Side chain choices for a nanobody against ribosomal protein L18

A leucine on one strand of 50S ribosomal protein L18 from Hyphomicrobiaceae offers a binder a hydrophobic foothold, with a glutamate and a serine close by on the same strand. That patch was the site for a series of variants of a 123-residue nanobody. All structures and effects on binding described here were computed, and none was measured.

Target sequence: MNDPGFPMADTHTSATERLREITVNGRATRTTAATLAGLVVEQGFAEGRVATAVNGDFVAERARAAARLRDGDNVEILSVRQGG

Starting nanobody: EVQLVESGGGLVKPGGSLRLSCAASGFTISTYATAWFRQAPGKEREFVSAIFLEGSTYYADSVKGRFTISRDNAKNSLYLQMNSLRAEDTAVYYCARPGPGEGGLPFDAYDYWGQGTLVTVSS

This is the structural model for those sequences.
């Protein structure tokens, strides 16, 4: 069974998911998301409403599904819609 | 206490330039991504530009090539250089920082905003 996004970051999950240690907006974060697109959803952002960068390089929305996360990645996710 | 204070707004003719400043206090500007937004009368606040933690920049399509975001870590300040201004750039401009970073929780909105500085582009 191929469940790449089965969501829980913990050993009771039945999927063979790899835990990664990254930073998101300057904070240490552990995630089982394999891609930047998955991380954006996991962190509670609307995919079309953010600008993102990995290790200082901007990643457009259409490229996020192909942007694979690695341990030590420095991820920034900024809302680009109106604030409150 | 985190504070952001914008300045540099004013009245300018179409084609003119202004430089906006945002003085940050209560945090170090280089430890968070920061952004400029604007709100024209009767419209939703809209994104203008951001500078990411490691210095890369992102711009709304409507300002690309005319506006430049930068920061000065020694002055703990964010800037927006606005060139080739148009009437549709008339708005209150705000700087903003994501939060909350301080509890270890992921960012889910901009929590810190300045009071804004008014830019009026009019002949």
């Amino acid at each position: 069974m191929n469940d790449p996004g089965f969501p829980m970051a913990d050993t009771h999950t039945s999927a063979t998911e790899r835990l990664r240690e990254i930073t998101v907006n300057g904070r240490a974060t552990r995630t089982t998301a394999a891609t930047l697109a998955g991380l954006v959803v996991e962190q509670g952002f609307a995919e079309g409403r953010v600008a993102t960068a990995v290790n200082g390089d901007f990643v457009a929305e259409r490229a996020r599904a192909a942007a694979r996360l690695r341990d030590g990645d420095n991820v920034e996710i900024l809302s680009v819609r109106q604030g409150g | 206490e985190v504070q952001l204070v914008e300045s540099g707004g004013g009245l300018v003719k179409p084609g003119g330039s202004l430089r906006l400043s945002c003085a940050a206090s209560g945090f170090t500007i280089s430890t968070y991504a920061t952004a400029w937004f604007r709100q024209a009368p009767g419209k939703e606040r809209e994104f203008v530009s951001a500078i990411f933690l490691e210095g890369s920049t992102y711009y709304a399509d409507s300002v690309k090539g005319r506006f430049t975001i930068s920061r000065d870590n020694a002055k703990n300040s964010l800037y927006l250089q606005m060139n080739s201004l148009r009437a549709e750039d008339t708005a209150v401009y705000y700087c903003a920082r994501p939060g909350p970073g301080e509890g270890g929780l992921p960012f889910d909105a901009y929590d810190y905003w300045g009071q804004g500085t008014l830019v009026t582009v009019s002949s």

Numbering runs sequentially along each chain, with no antibody scheme. In the starting model, the binder's CDR2 lay across the site, with Phe52 against that leucine, target Leu78. Framework residues Phe37 and Phe47 met target Gln82 and Val80, while CDR3 reached target Phe45 and Ser79. Each round made substitutions in the best binder so far, which I call the reference.

In round 1, F52Y, E54K and G101Y presumably made the binder inferior to the reference. Binder Phe52 had rested on target Ala51, Thr52, Ala53, Glu76 and Leu78, and Glu54 had hydrogen bonded to target Asn74 and the Gly56 backbone. A hydroxyl on that ring or a reversed charge nearby could have disturbed CDR2, but the variant had no reliable pose to check this against.

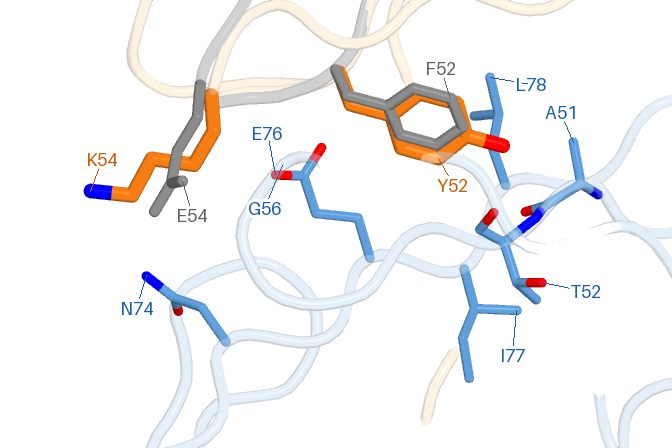
F52Y and E54K near target Ala51, Asn74, Glu76 and Leu78, with old side chains gray, new ones orange and target residues blue. In every panel, a dashed line is a polar contact in that particular model; the text goes by what most predictions agree on, which may be fewer bonds.

For round 2, the model estimated that E102R with F107G left binding about the same. In CDR3, Arg102 brushed target Arg27, where the glutamate had made no steady contact. Gly107 gave up the ring's packing on target Phe45, and binder Tyr110 stopped packing on target Ser79. Either those contacts were worth little or something offset their loss. The starting design remained the reference.

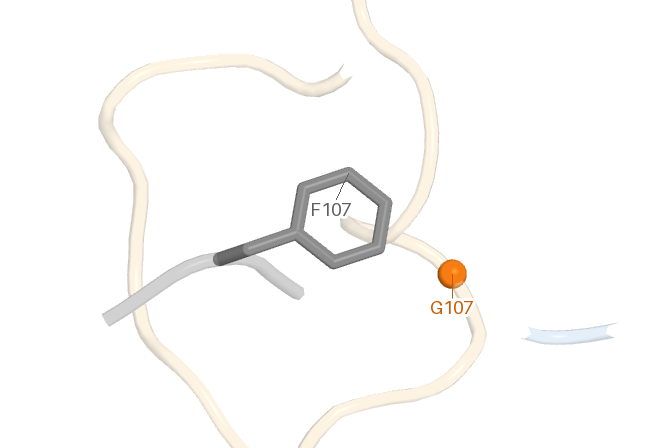
F107G, with the old binder laid onto the new pose and no target residue near enough to draw.

The Y58D and G101W variant of round 3 had a looser predicted grip. In CDR2, Tyr58 had covered target Ala51, Phe58 and Val80, a nonpolar patch that a short, charged aspartate would probably suit poorly. Tryptophan also added bulk where CDR3's Gly101 had only grazed target Arg27. The variant could not be placed with confidence, so either change might be responsible.

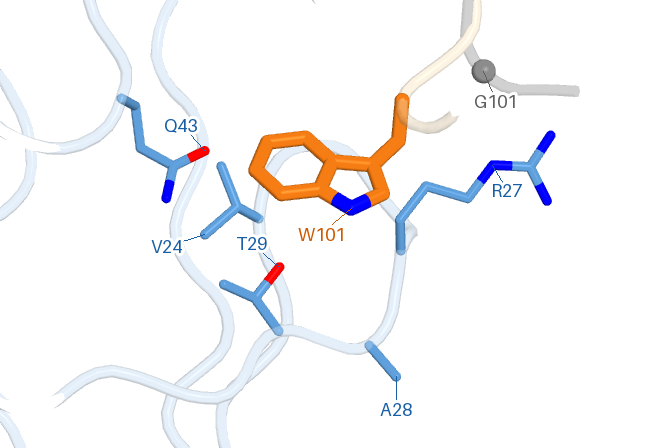
G101W laid onto the earlier pose, near target Val24, Arg27 and Gln43.

With L53R, G101E and Y110V in place, the round 4 binder was predicted to underperform the reference. Binder Leu53 had packed on target Glu76 and bonded to it through the backbone, while Tyr110 had lain against target Ser79 and hydrogen bonded to its backbone. Arginine beside a glutamate looks attractive, but no dependable pose emerged to show a salt bridge. Valine, lacking tyrosine's reach and hydroxyl, may have been the larger cost.

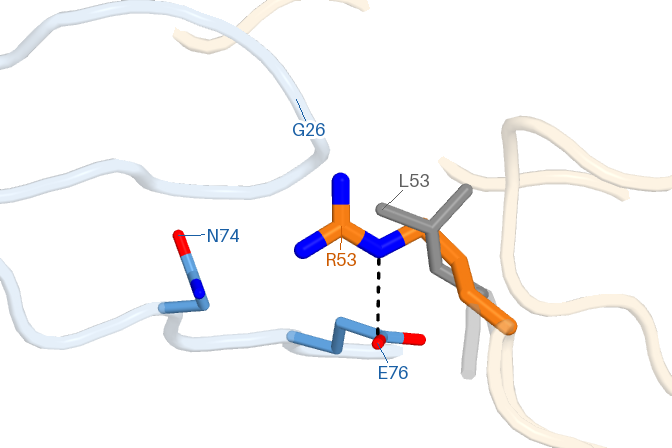
L53R beside target Gly26, Asn74 and Glu76.

In round 5, the modelled binding of the L53V, Y58E and Y110N variant fell short of the reference. Both interface tyrosines were replaced, so a carboxylate would have faced the patch around target Phe58, and a small amide would have had to reach target Ser79. Losing so much aromatic surface is a plausible cause, although the new arrangement was uncertain.

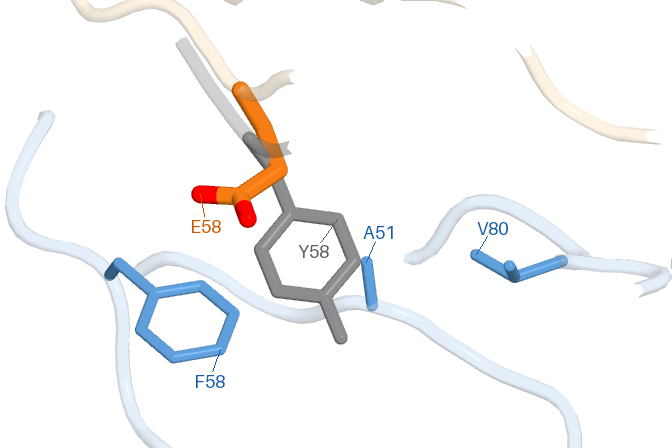
Y58E with target Ala51, Phe58 and Val80.

Round 6 brought F52M, Y58L and Y110L, which presumably left the binder inferior to the reference. These substitutions kept all three positions hydrophobic, yet no convincing complex resulted. I would infer that greasiness alone was not enough, and that at least one of the surfaces around target Leu78, Phe58 and Ser79 preferred a flat ring or a tyrosine hydroxyl.

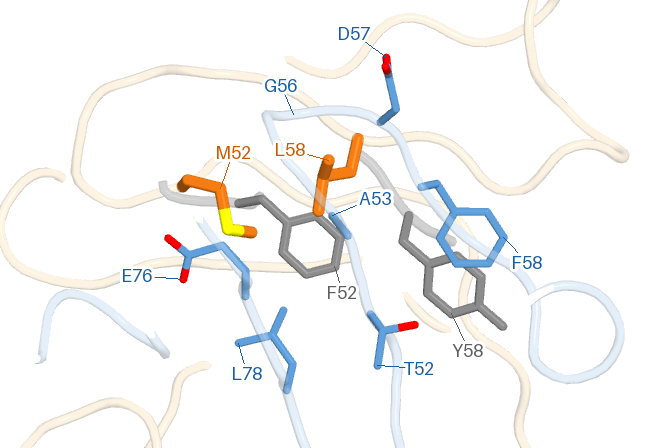
F52M and Y58L among target Ala53, Phe58, Glu76 and Leu78.

The model estimated that Y32F, S56N and P106Q diminished binding in round 7. Binder Tyr32 in CDR1 had no steady partner, and Pro106 in CDR3 only skimmed target Gln43, whereas Ser56 hydrogen bonded to the backbone of target Gly56. Asparagine may have been too long for that bond, or losing proline may have loosened CDR3. There was no trustworthy pose to decide between these readings.

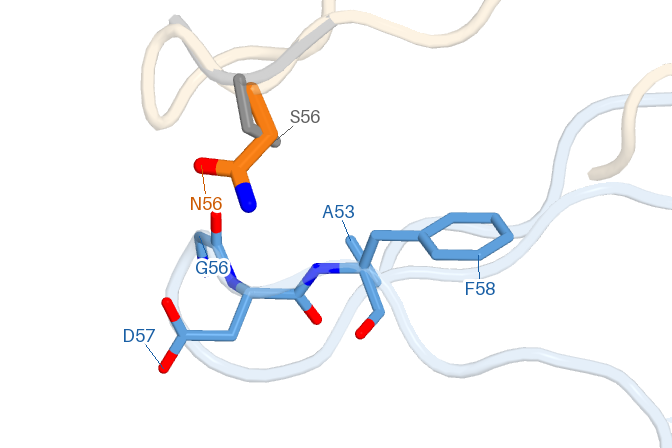
S56N laid onto the earlier pose, beside target Gly56, Asp57 and Phe58.

In round 8, the E54I, Y58P and G101Q variant's computed grip was looser than before, and its placement was unresolved. Isoleucine cannot make the side chain hydrogen bonds that binder Glu54 had made with target Asn74 and Gly56. Proline at 58 removed the ring that had covered target Phe58 and could also have distorted the binder's backbone.

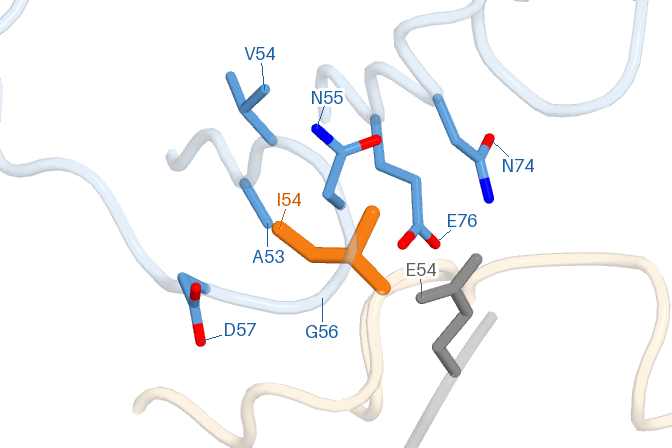
E54I laid onto the earlier pose, near target Gly56, Asn74 and Glu76.

With G101S, D108T and Y110G, all in CDR3, the round 9 binder was expected to underperform the reference. Gly101 and Asp108 had made only glancing contact with target Arg27 and Phe45, respectively. That makes Tyr110 the natural suspect, since glycine offers neither its packing nor its hydroxyl to target Ser79, but no firm pose confirmed this.

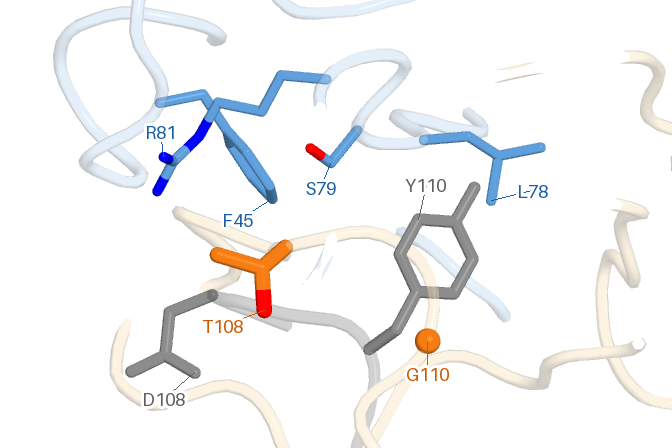
Y110G and D108T laid onto the earlier pose, with target Phe45, Leu78, Ser79 and Arg81.

For F52V, L53Y and F107V in round 10, predicted binding trailed the reference, again without a settled pose. Valine at binder position 52 was probably too small to span the surface from target Ala51 to Leu78. Removing the Phe107 ring had been tolerated in round 2, which points toward the CDR2 changes, including the bulkier tyrosine beside target Glu76.

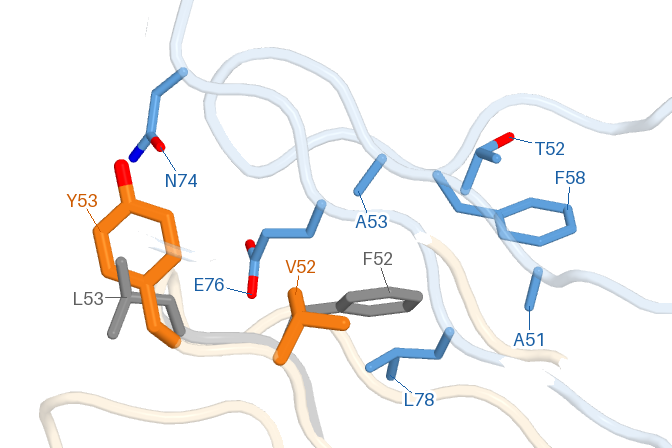
F52V and L53Y laid onto the earlier pose, near target Ala51, Ala53, Glu76 and Leu78.

In round 11, F52V, E54R and G101K presumably made for poorer binding than the reference. The binder again lost the ring over target Leu78, along with the carboxylate that had met target Asn74. Lysine at 101 would also have brought positive charge toward target Arg27. All three are plausible liabilities, and the model offered no clear complex to separate them.

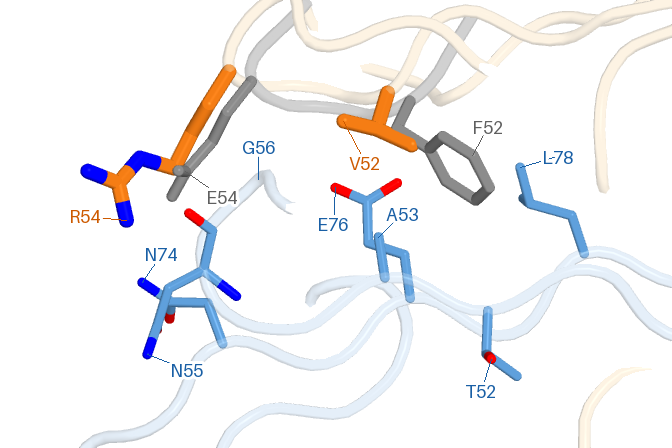
F52V and E54R with target Ala53, Gly56, Asn74, Glu76 and Leu78.

For round 12, the model estimated that P98M with F107G boosted binding. At the base of CDR3, Pro98 had hardly reached target Leu78, whereas the longer, flexible methionine packed against it. Gly107 traded packing on target Phe45 for light contact with target Arg81, Gln82 and Gly83. Elsewhere, binder Ala50 took up packing on target Leu78 as Ala33 lost it, and Glu54 gained a backbone hydrogen bond to target Glu76.

Since F107G had been part of a neutral pair in round 2, better nonpolar cover from methionine is the likelier explanation, although P98M was never tested alone. Both substitutions were carried forward.

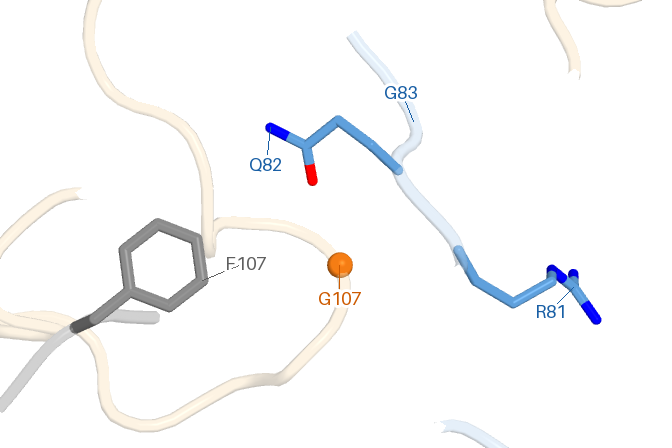
F107G near target Arg81, Gln82 and Gly83, with the old binder laid onto the new pose.

The G104Y, A109S and Y110G variant of round 13 had a far looser predicted grip than this new reference. Binder Gly104 and Ala109 had sat at the fringe, just touching target Gly44 and Ser79. As in round 9, Tyr110's packing and hydrogen bond at target Ser79 were stripped away, and a large ring at 104 may also have reshaped CDR3. No credible pose was found.

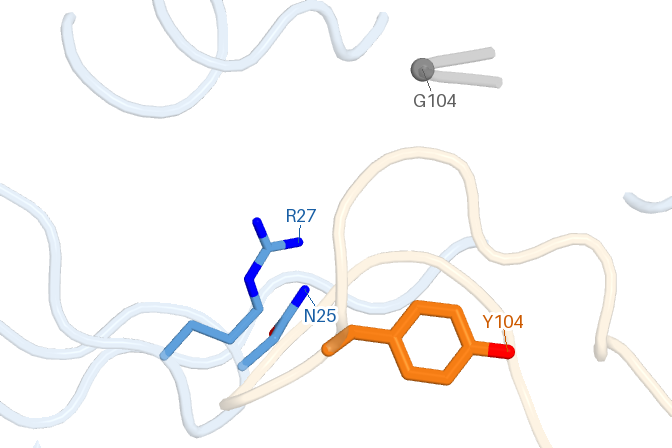
G104Y laid onto the earlier pose, with target Asn25 and Arg27.

With L53I, P100Y and D108S in place, the round 14 binder was predicted to outperform the reference. Ile53 kept leucine's packing and backbone hydrogen bond at target Glu76. In CDR3, Tyr100 leaned on target Asn25, where proline had instead made a backbone hydrogen bond to target Arg27. Ser108 lightly touched target Arg81, while the aspartate had lacked a steady partner.

Binder Phe37 and Met98 also gained packing on target Arg81 and Ser79, respectively, though Ser56 lost its bond to target Gly56. The broader packing may have outweighed the lost bonds, and all three substitutions joined the reference.

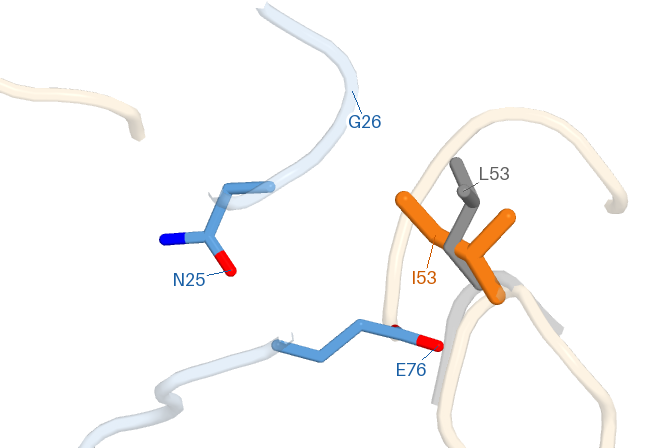
L53I beside target Asn25, Gly26 and Glu76.

In round 15, the I53L, E54S and Y100P variant's computed binding fell below the reference. Binder Glu54 had packed on target Gly56 but sat close to the like charge of target Glu76. Serine removed that pairing and added a hydrogen bond to the same glutamate. Leu53 kept its backbone bond and packed on target Asn25, and Met98 reached target Phe45.

Against those apparent gains, Pro100 gave up tyrosine's packing on target Asn25 and only brushed target Arg27, to which binder Gly101 lost a backbone hydrogen bond. The two reversions may have cost more than serine returned, but the contacts do not settle it.

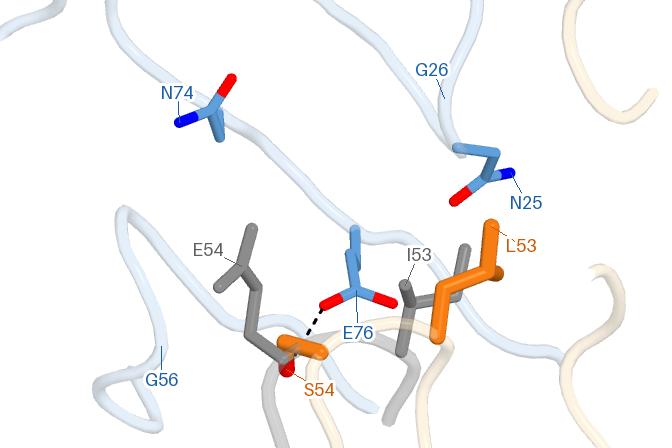
E54S and I53L near target Asn25, Gly56, Asn74 and Glu76.

Round 16 combined I53L, Y58M and G101S, presumably making the binder far inferior to the reference and leaving its pose in doubt. Leucine at 53 had been compatible with earlier complexes, so the other two changes seem likelier causes. Methionine lacks the broad face that binder Tyr58 had laid on target Ala51, Phe58 and Val80. Serine may have restricted the backbone shape that let Gly101 bond to target Arg27.

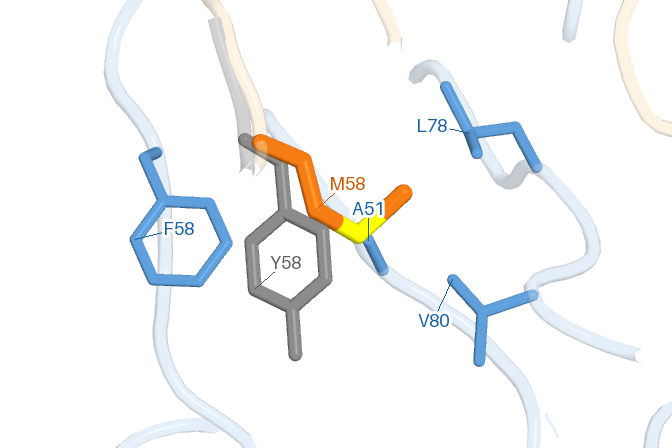
Y58M laid onto the earlier pose, with target Ala51, Phe58, Leu78 and Val80.

The model estimated that A33I, E102R and S108D improved binding in round 17. In CDR1, Ala33 had by then only slight contact with target Leu78, and the larger isoleucine packed against it. Arg102 grazed target Arg27 and Gln43, which the glutamate had not done, while Asp108 dropped serine's faint contact with target Arg81.

The pose shifted, bringing binder Phe47 and Tyr58 onto target Leu78 and Met98 onto target Phe45. Meanwhile, Phe52 left target Thr52 and Tyr100 left target Asn25. Fuller enclosure of the leucine is a reasonable explanation, though no substitution was isolated. All three were kept.

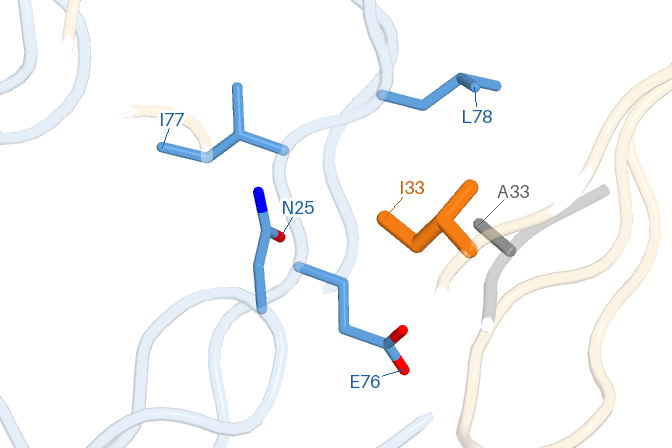
A33I with target Asn25, Glu76, Ile77 and Leu78.

In round 18, the I33Y, S56T and G104Q variant's predicted grip was far looser than before. Tyr33 still met target Leu78 and added packing and hydrogen bonds with target Asn25 and Glu76. Thr56 kept the bond to target Gly56 that serine had regained and also packed on target Phe58. Gln104 lost glycine's slight touch on target Gly44.

The pose moved again. Binder Phe52 and Glu54 gained packing on target Thr52 and Glu76, respectively, but Phe47 came off target Leu78, and Ile53 stopped packing on target Asn25 and Glu76. The tyrosine may have won its contacts by displacing better-fitting neighbours, though the contacts alone do not explain so large a drop.

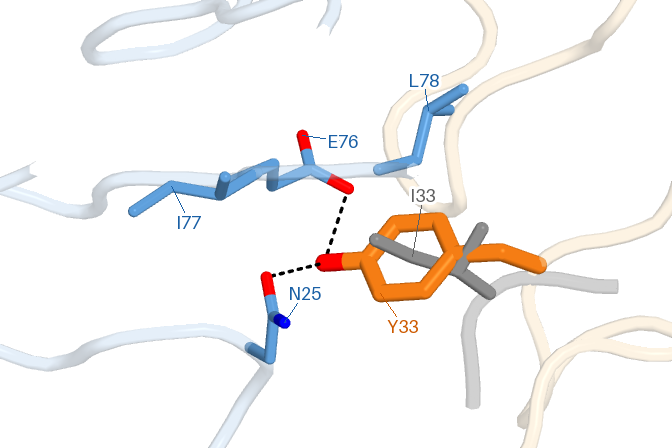
I33Y with target Asn25, Glu76, Ile77 and Leu78.

The best design overall was the one from round 17, predicted to bind far better than the start. It carried A33I, L53I, P98M, P100Y, E102R and F107G, with position 108 back at its original aspartate.

Final nanobody: EVQLVESGGGLVKPGGSLRLSCAASGFTISTYITAWFRQAPGKEREFVSAIFIEGSTYYADSVKGRFTISRDNAKNSLYLQMNSLRAEDTAVYYCARMGYGRGGLPGDAYDYWGQGTLVTVSS

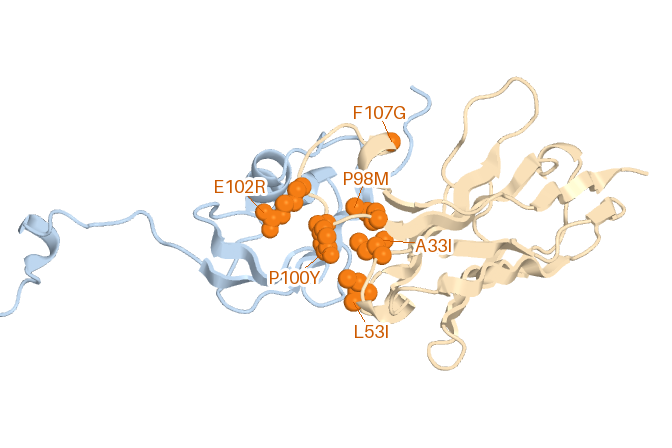
The whole final complex, with the target pale blue, the binder pale orange and side chains that differ from the start as orange spheres.

For this target, the predictions favored a hydrophobic enclosure around its Leu78, built from binder Ile33, Phe47, Ala50, Phe52, Tyr58 and Met98. That meant medium-sized nonpolar side chains at 33 and 98 and aromatic rings at 52 and 58. Around the rim, the preferred design had Ile53 packing on target Glu76, backbone bonds from 53 and 54 to that glutamate, and hydrogen bonds from Glu54 and Ser56 to target Asn74 and Gly56. Binder Tyr110 supplied a ring and a hydroxyl to target Ser79, while Tyr100 and Phe37 lay against target Arg27 and Arg81.

The predictions disfavored every variant that replaced binder Phe52, Glu54, Tyr58, Gly101 or Tyr110, as well as the one with tyrosine at 33, while positions 102 and 107 tolerated change. Because substitutions always came in groups, these are cautions about each position and not proof. On balance, the models favored keeping the central rings and the glycine at 101, then filling the space around the target's leucine without crowding it.